# Tuning a minibinder against a Mor transcription activator family protein

Target, a Mor transcription activator family protein from Comamonadaceae (possibly a single domain): MLDRLTGEDFTELLHLMPETARTLAQCIGTEATVALLNAWPGVEVKVPRFPDANPAGARRWAQMAAVIGAPAMERLAALYGGTTLEIPLCSRVRQERRNRVIRQDFDQFTSKPPAGIGLSKTEAVQEIGMRYAPISARQIESIINQINR

Starting binder, 93 residues: LYKFRQLIEILVEMRRLLYRRRRRKNKEDKEEVEKKIKERKKEAESILESAEKELEEEHEKGEKEEGGSEEEEYRYRYKRDFIRLVRKVLRRL

Backbone model:
Amino acid sequence: MLDRLTGEDFTELLHLMPETARTLAQCIGTEATVALLNAWPGVEVKVPRFPDANPAGARRWAQMAAVIGAPAMERLAALYGGTTLEIPLCSRVRQERRNRVIRQDFDQFTSKPPAGIGLSKTEAVQEIGMRYAPISARQIESIINQINR
Amino acid sequence: LYKFRQLIEILVEMRRLLYRRRRRKNKEDKEEVEKKIKERKKEAESILESAEKELEEEHEKGEKEEGGSEEEEYRYRYKRDFIRLVRKVLRRL
Repeated sequence: MLDRLTGEDFTELLHLMPETARTLAQCIGTEATVALLNAWPGVEVKVPRFPDANPAGARRWAQMAAVIGAPAMERLAALYGGTTLEIPLCSRVRQERRNRVIRQDFDQFTSKPPAGIGLSKTEAVQEIGMRYAPISARQIESIINQINR
Repeated sequence: LYKFRQLIEILVEMRRLLYRRRRRKNKEDKEEVEKKIKERKKEAESILESAEKELEEEHEKGEKEEGGSEEEEYRYRYKRDFIRLVRKVLRRL
């Protein structure tokens, strides 16, 4: 299950965004792009040029416009209509967001009361592993050590 | 950025004109719409050429300063890729 992207990801994690996602944001705006990336990550879609060209195209137009809004759909069709668009997974962005949440939880778990709950490193790694499965203890330790590098 | 917004607006208008042309039966009406499309295309091509020139001059200046960062190269490629996309769209029209 992929974590949902947010508009903040375009601000904070732009360097990890695929070029296609950045170009989409230029075309249809950040809000519409986030909606598209959350709705159909990794999907190839033939972008309809017009809302009523044929039954299949009309259905796709309606589906896409419901997600990104009519103005954004018109912009998307203007630049991508008649072509196949690969909607990126944005896996690097999603992975780093998960990593940041894990680091934040680790800090909270190991911080002294009242700021945190005073777990040992081993206890915090175990708790994170239970919370974010599937993930190994080795992966968790790698993630929390990146903050110090 | 300002020019990219102008290009998008022109492309949206051109798509609307293509839709209108497709639905017309009268040859004279179709020819009128085609004339408008050609006018918008020329306007878009002029804006695109100006934007590309500015981008390449900005990039060339940054390379000479040797302050080039991954961020600066990243920003250049981002704008260049958008310009290339618009150029492909215009060639199809």

The site on the target comprised a helical stretch from L14 to C27, another from E74 to Y80, and a loop from R49 to A53. Binder helix 1 lay along the loop and target E74 to L79, while binder helix 3 ran past target E19, R22 and Q26 toward L79 and Y80. All structures and binding outcomes here come from computation, not from experiment. Each step added mutations to the current lead, initially the starting binder, and was judged against it.

## Helix 1 and its neighbors near target E74 and L79

Step 1 combined R16I and R92E. Binder R16 had formed a salt bridge with target E74, while binder R92 only grazed target L79, G81 and T83. The variant underperformed in silico. Neither new residue held a lasting contact, and binder R22 left target F50. Losing the salt bridge was a plausible cause, although the charge reversal at position 92 could also have contributed.

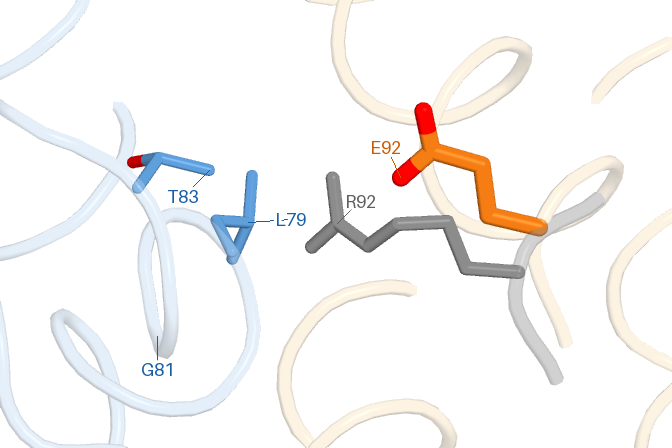
R92E beside target L79, G81 and T83, with the old side chain in gray, the new one in orange and target residues in blue. Here and below, any dashes link polar atoms that lie close in one sampled model; only those that persist from model to model count as bonds in the text.

Step 2 paired R16V with Y74N, changing both the partner of target E74 and a tyrosine that rested against target H15. Predicted affinity decreased. Binder V16 found no stable partner, and binder N74 merely brushed target R22. As in step 1, a hydrophobic residue at position 16 could not pair with the carboxylate, which suggested a shared cause.

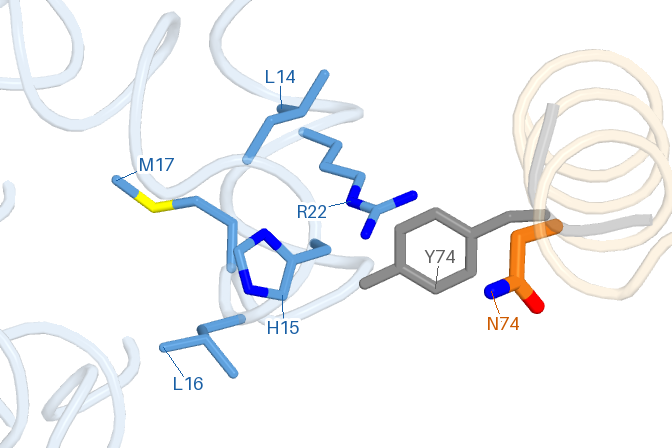
Y74N near target H15 and R22.

Step 3 introduced R15L and R16Y. Binder R15 had hydrogen-bonded to the backbone of target R49 and lain against target A77 and A78, next to the salt bridge from binder R16. The result was a large predicted loss. The variant could not be placed reliably on the target, so its contacts were unknown. Leucine cannot make a side-chain hydrogen bond and tyrosine carries no positive charge, so two adjacent polar anchors had probably gone at once.

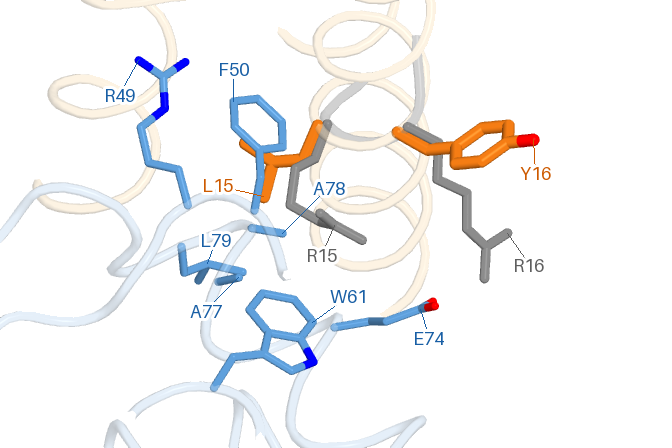
R15L and R16Y, laid onto the earlier design's pose, near target R49, E74, A77 and A78.

In step 4, L11K and F82Y altered two binder residues that touched target L79, with F82 also meeting target Q26. The pair was predicted to be severely damaging. Again no trustworthy binding arrangement emerged. A charge and a hydroxyl are both costly to bury beside a leucine, and either could have disrupted this hydrophobic patch.

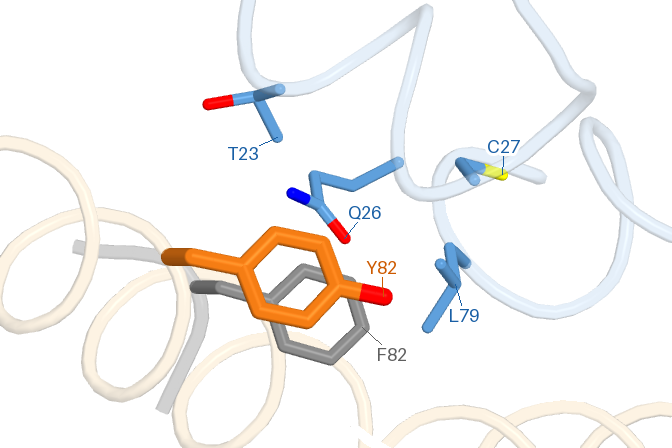
F82Y near target T23, Q26, C27 and L79.

Step 5 made I8M and L18A. Binder I8 had nestled against target C27 and R75, whereas binder L18 lay just within reach of target F50. These mutations were predicted to be harmless but brought no gain. Binder M8 kept both partners and added target L79, A18 settled against target F50, and binder V12 reached target E74. Both replacements were nonpolar, which probably preserved the character of these contacts.

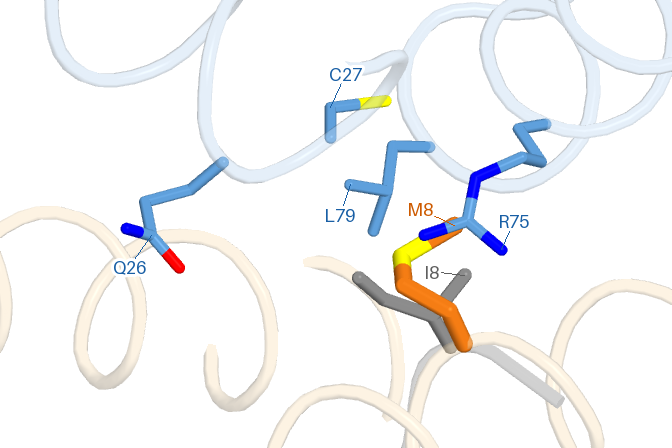
I8M among target Q26, C27, R75 and L79.

## The polar contacts around target E19 and R49

Step 6 joined R77Q to F82Y. Binder R77 had formed a salt bridge with target E19, and binder F82 had contacted target Q26 and L79. Predicted affinity fell. Binder Q77 made no persistent contact, and Y82 kept target Q26 but left L79, which binder I8 now touched. The hydroxyl may have been unwelcome near the leucine, but its effect could not be separated from the lost charge pair.

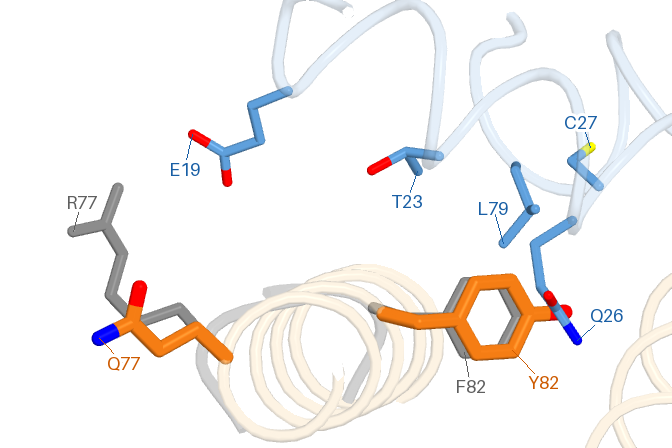
F82Y and R77Q near target E19, Q26 and L79.

Step 7 brought in R15Q and D81N. Binder R15 had bonded to the target R49 backbone beside A77 and A78, while binder D81 sat close to the like charge of target E19. This variant outperformed the starting binder in silico and became the current lead, carrying both mutations forward.

Binder Q15 retained the backbone hydrogen bond and both alanine contacts, and N81 hydrogen-bonded to target E19. Elsewhere, binder E9 gained a salt bridge with target R75, I8 shifted from target R75 to Q26, and R16 leaned against target E74. Binder Y74 lost target H15, and F82 lost target L79. Turning a repulsion into a hydrogen bond was a likely benefit. Glutamine also offered the donor that leucine had lacked, without placing a positive charge near target R49. Neither mutation was tested alone.

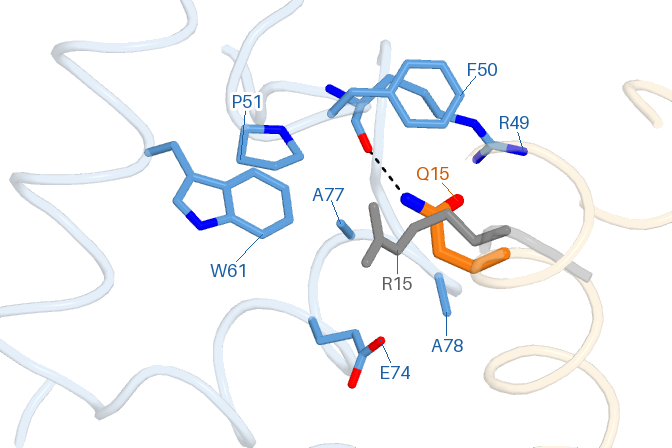
R15Q near target R49, F50, A77 and A78.

Step 8 applied R16V and F82Y to the new lead, in which binder R16 paired with target E74 and binder F82 touched target T23. The combination was predicted to be very harmful. Binder V16 held no contact, Y82 lay against target T23 and Q26, and binder L11 lost target L79. Each mutation had already appeared in weaker predicted binders, so both may have contributed.

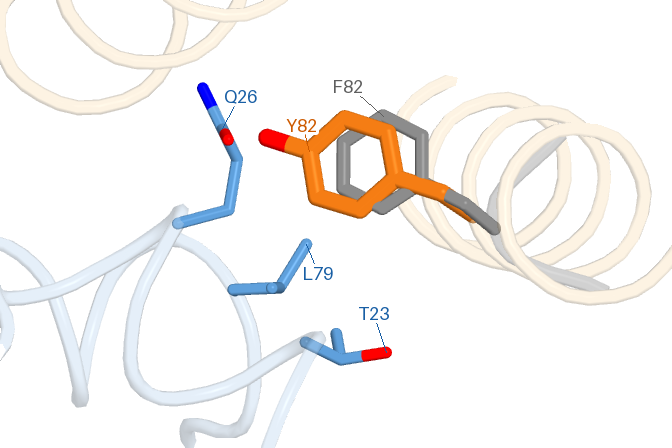
F82Y beside target T23, Q26 and L79.

## Contacts around target R22 and R75

Step 9 combined R23N and Y78Q. Binder R23 had made a salt bridge with target D52. Binder Y78 had hydrogen-bonded to the target R22 backbone and rested against target R22 and T23. Predicted affinity was essentially unchanged. Binder N23 no longer engaged the target, but Q78 still touched and hydrogen-bonded to target R22. The bridge from binder E9 to target R75 also disappeared, suggesting that some salt bridges here were dispensable.

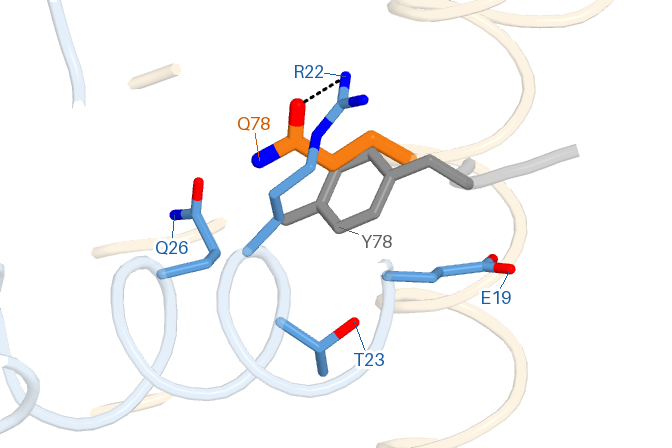
Y78Q near target E19, R22, T23 and Q26.

Step 10 tested V12Q and L18Y, at binder positions that touched target R75 and F50, respectively. Predicted affinity decreased sharply. Both new residues kept those partners, although binder I8 lost target Q26, E9 lost its salt bridge, and R16 lay less closely against target E74. The contacts did not explain so large a loss. Both side chains were bigger and more polar than before, so crowding was one possibility.

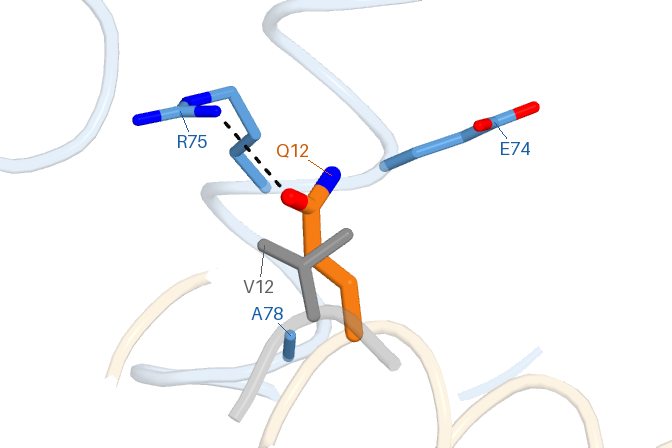
V12Q beside target E74, R75 and A78.

In step 11, E9G and Y78F replaced the binder glutamate paired with target R75 and the tyrosine bonded to the target R22 backbone. Both were predicted to be tolerated, with no net change. Binder G9 made no lasting contact, and F78 stayed against target R22 and T23 without a hydrogen bond. Binder R77 lost its bridge to target E19, while I8 regained target R75 and F82 regained target L79. The restored packing may have offset the missing polar contacts.

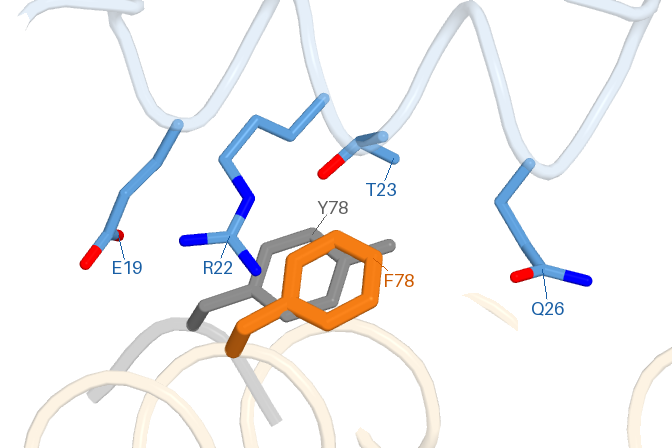
Y78F near target R22 and T23.

Step 12 made L18I and Y74L, where the old binder residues had touched target F50 and R22, respectively. The variant performed about as well as the current lead in silico. Binder I18 kept target F50, whereas L74 only skimmed target R22. The ring at position 74 therefore seemed to contribute little.

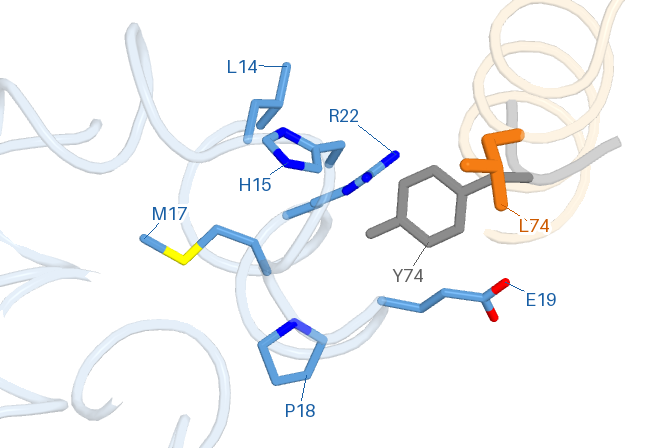
Y74L near target H15, E19 and R22.

Step 13 introduced R77S and Y78T. Binder R77 had been bridged to target E19, and Y78 had lain against target R22 and T23 while bonding to the R22 backbone. The result was a predicted gain, and both mutations were carried into a new current lead. Binder S77 hydrogen-bonded to target E19, and T78 bonded to both target E19 and R22. In helix 1, Q15 gained target F50, R22 gained target A53 and I8 returned to target R75, while the E9 bridge lapsed. Short hydroxyl side chains probably suited target E19 better than the longer Q77 and Q78 tried earlier, although the gain could be assigned only to the pair.

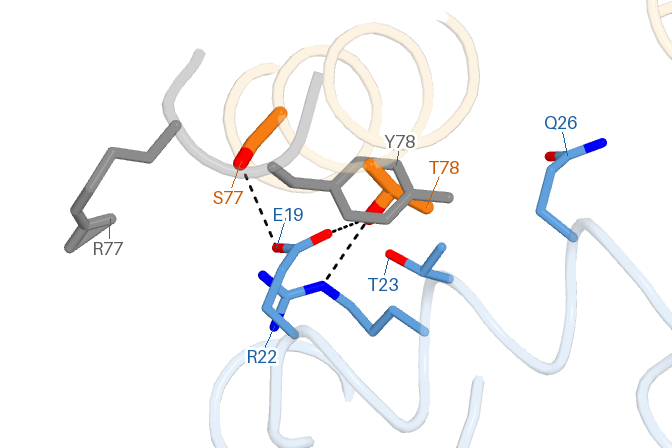
Y78T and R77S near target E19 and R22.

## The rim at target F50 and H15

Step 14 paired R22I with Y74D. Binder R22 had touched target F50 and A53, bridged to target D52 and bonded to the A53 backbone. Binder Y74 had contacted target H15 and R22. Predicted affinity held steady. Binder I22 kept only target F50, while D74 formed a salt bridge with target R22. Either one bridge compensated for the other, or neither mattered much.

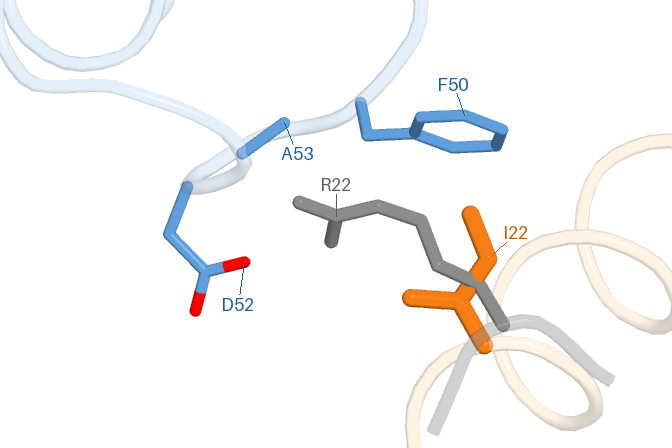
R22I beside target F50, D52 and A53.

Step 15 combined L18Q, at a binder residue touching target F50, with N26S, in a binder loop that did not engage the target. The outcome was neutral in silico. Binder Q18 still met target F50, S26 remained uninvolved, and binder R22 lost its bridge to target D52. Position 18 apparently accepted a polar side chain, at least one smaller than tyrosine.

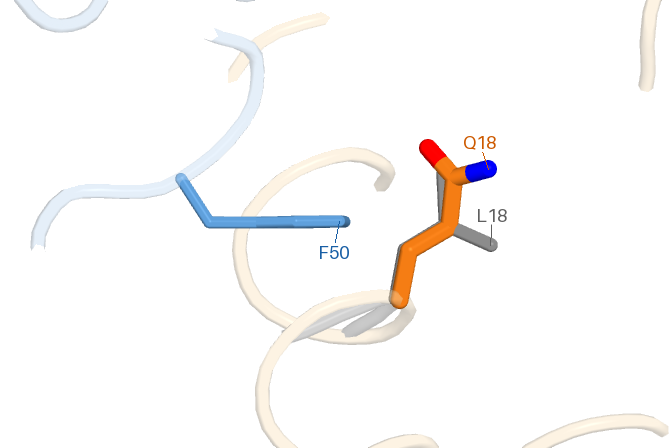
L18Q beside target F50.

Step 16 made E34Q and Y74T. Binder E34, in helix 2, had no regular target partner, and Y74 had touched target H15 and R22. Neither a gain nor a loss was predicted. Binder Q34 stayed out of the interface, T74 kept only target R22, and T78 lost its bond to target E19. Contact with the histidine appeared to be optional.

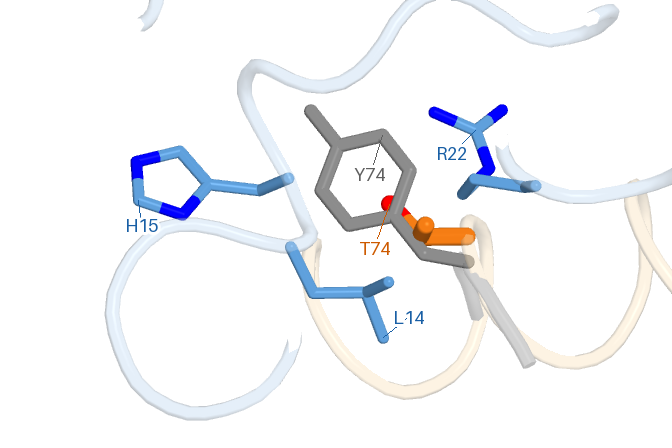
Y74T near target L14, H15 and R22.

Step 17 coupled L11A with Y74T, shortening a binder leucine that met target L79 as well as the tyrosine beside target H15 and R22. This pair was predicted to be harmless, leaving the lead unchanged. Binder A11 still reached target L79, and T74 touched target R22. Compared with the lysine in step 4, this suggested that nonpolar character mattered more than size at position 11.

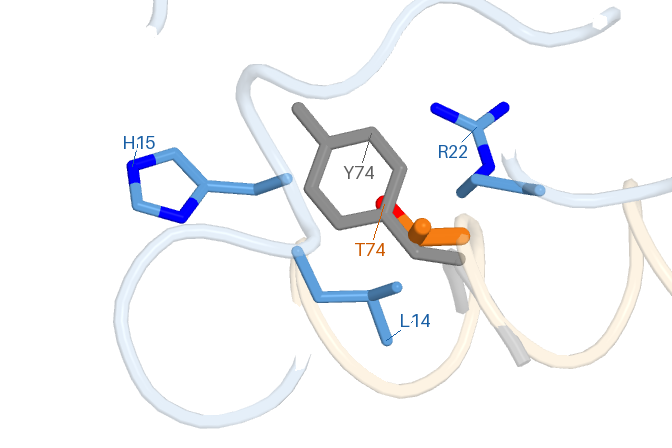
Y74T with target L14, H15 and R22.

Step 18 introduced R22F and K79M. Binder R22 had engaged target F50, D52 and A53, whereas binder K79 had no stable target contact. Predicted affinity stayed level. Binder F22 lay against target F50 and A53 without the polar bonds, M79 remained uninvolved, and binder Q15 lost target F50. As with isoleucine, covering the target's ring seemed sufficient.

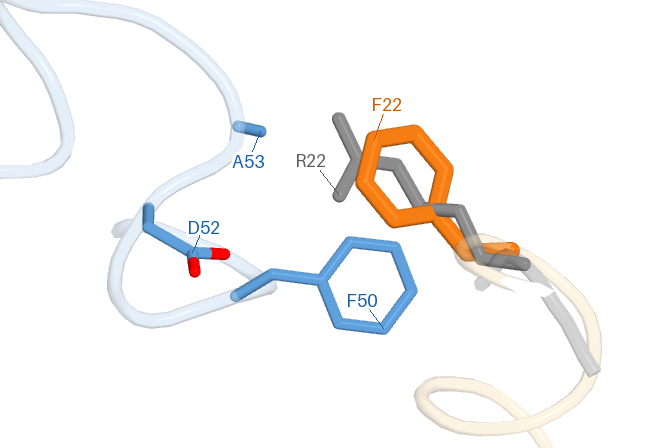
R22F beside target F50, D52 and A53.

## The interface as a whole

The best design was the lead from step 13, carrying R15Q, R77S, Y78T and D81N. It outperformed the starting binder in silico, and its interface was predicted with confidence.

Final binder: LYKFRQLIEILVEMQRLLYRRRRRKNKEDKEEVEKKIKERKKEAESILESAEKELEEEHEKGEKEEGGSEEEEYRYSTKRNFIRLVRKVLRRL

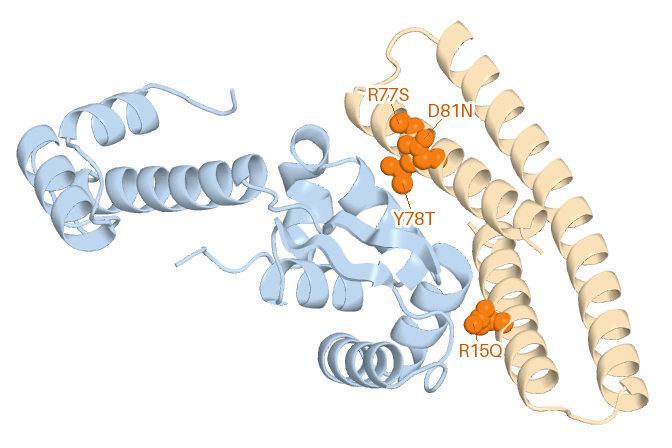
The final complex, with the target in pale blue, the binder in pale orange and side chains that differ from the start as orange spheres.

The predictions favored short, neutral hydrogen-bonding residues facing target E19, namely binder S77, T78 and N81, over an arrangement with an acid at 81. In helix 1, they favored glutamine at 15 to bond to the target R49 backbone and arginine at 16 to pair with target E74. They also favored keeping nonpolar binder residues at 8, 11, 12 and 82 against the surface formed by target Q26, C27, R75 and L79. Binder F4, Y19, L85 and V89 made contacts throughout the start-to-final comparison but were never mutated, so their importance remained untested.

Binder positions 9, 22, 23 and 74 tolerated substitution, and 18 accepted alanine, isoleucine or glutamine. The predictions argued against removing R16 or placing tyrosine at 82, since every such variant fared worse. L11K, R15L, R92E and the V12Q and L18Y pair also warranted caution. Because mutations always came in pairs, these preferences were inferences rather than isolated effects.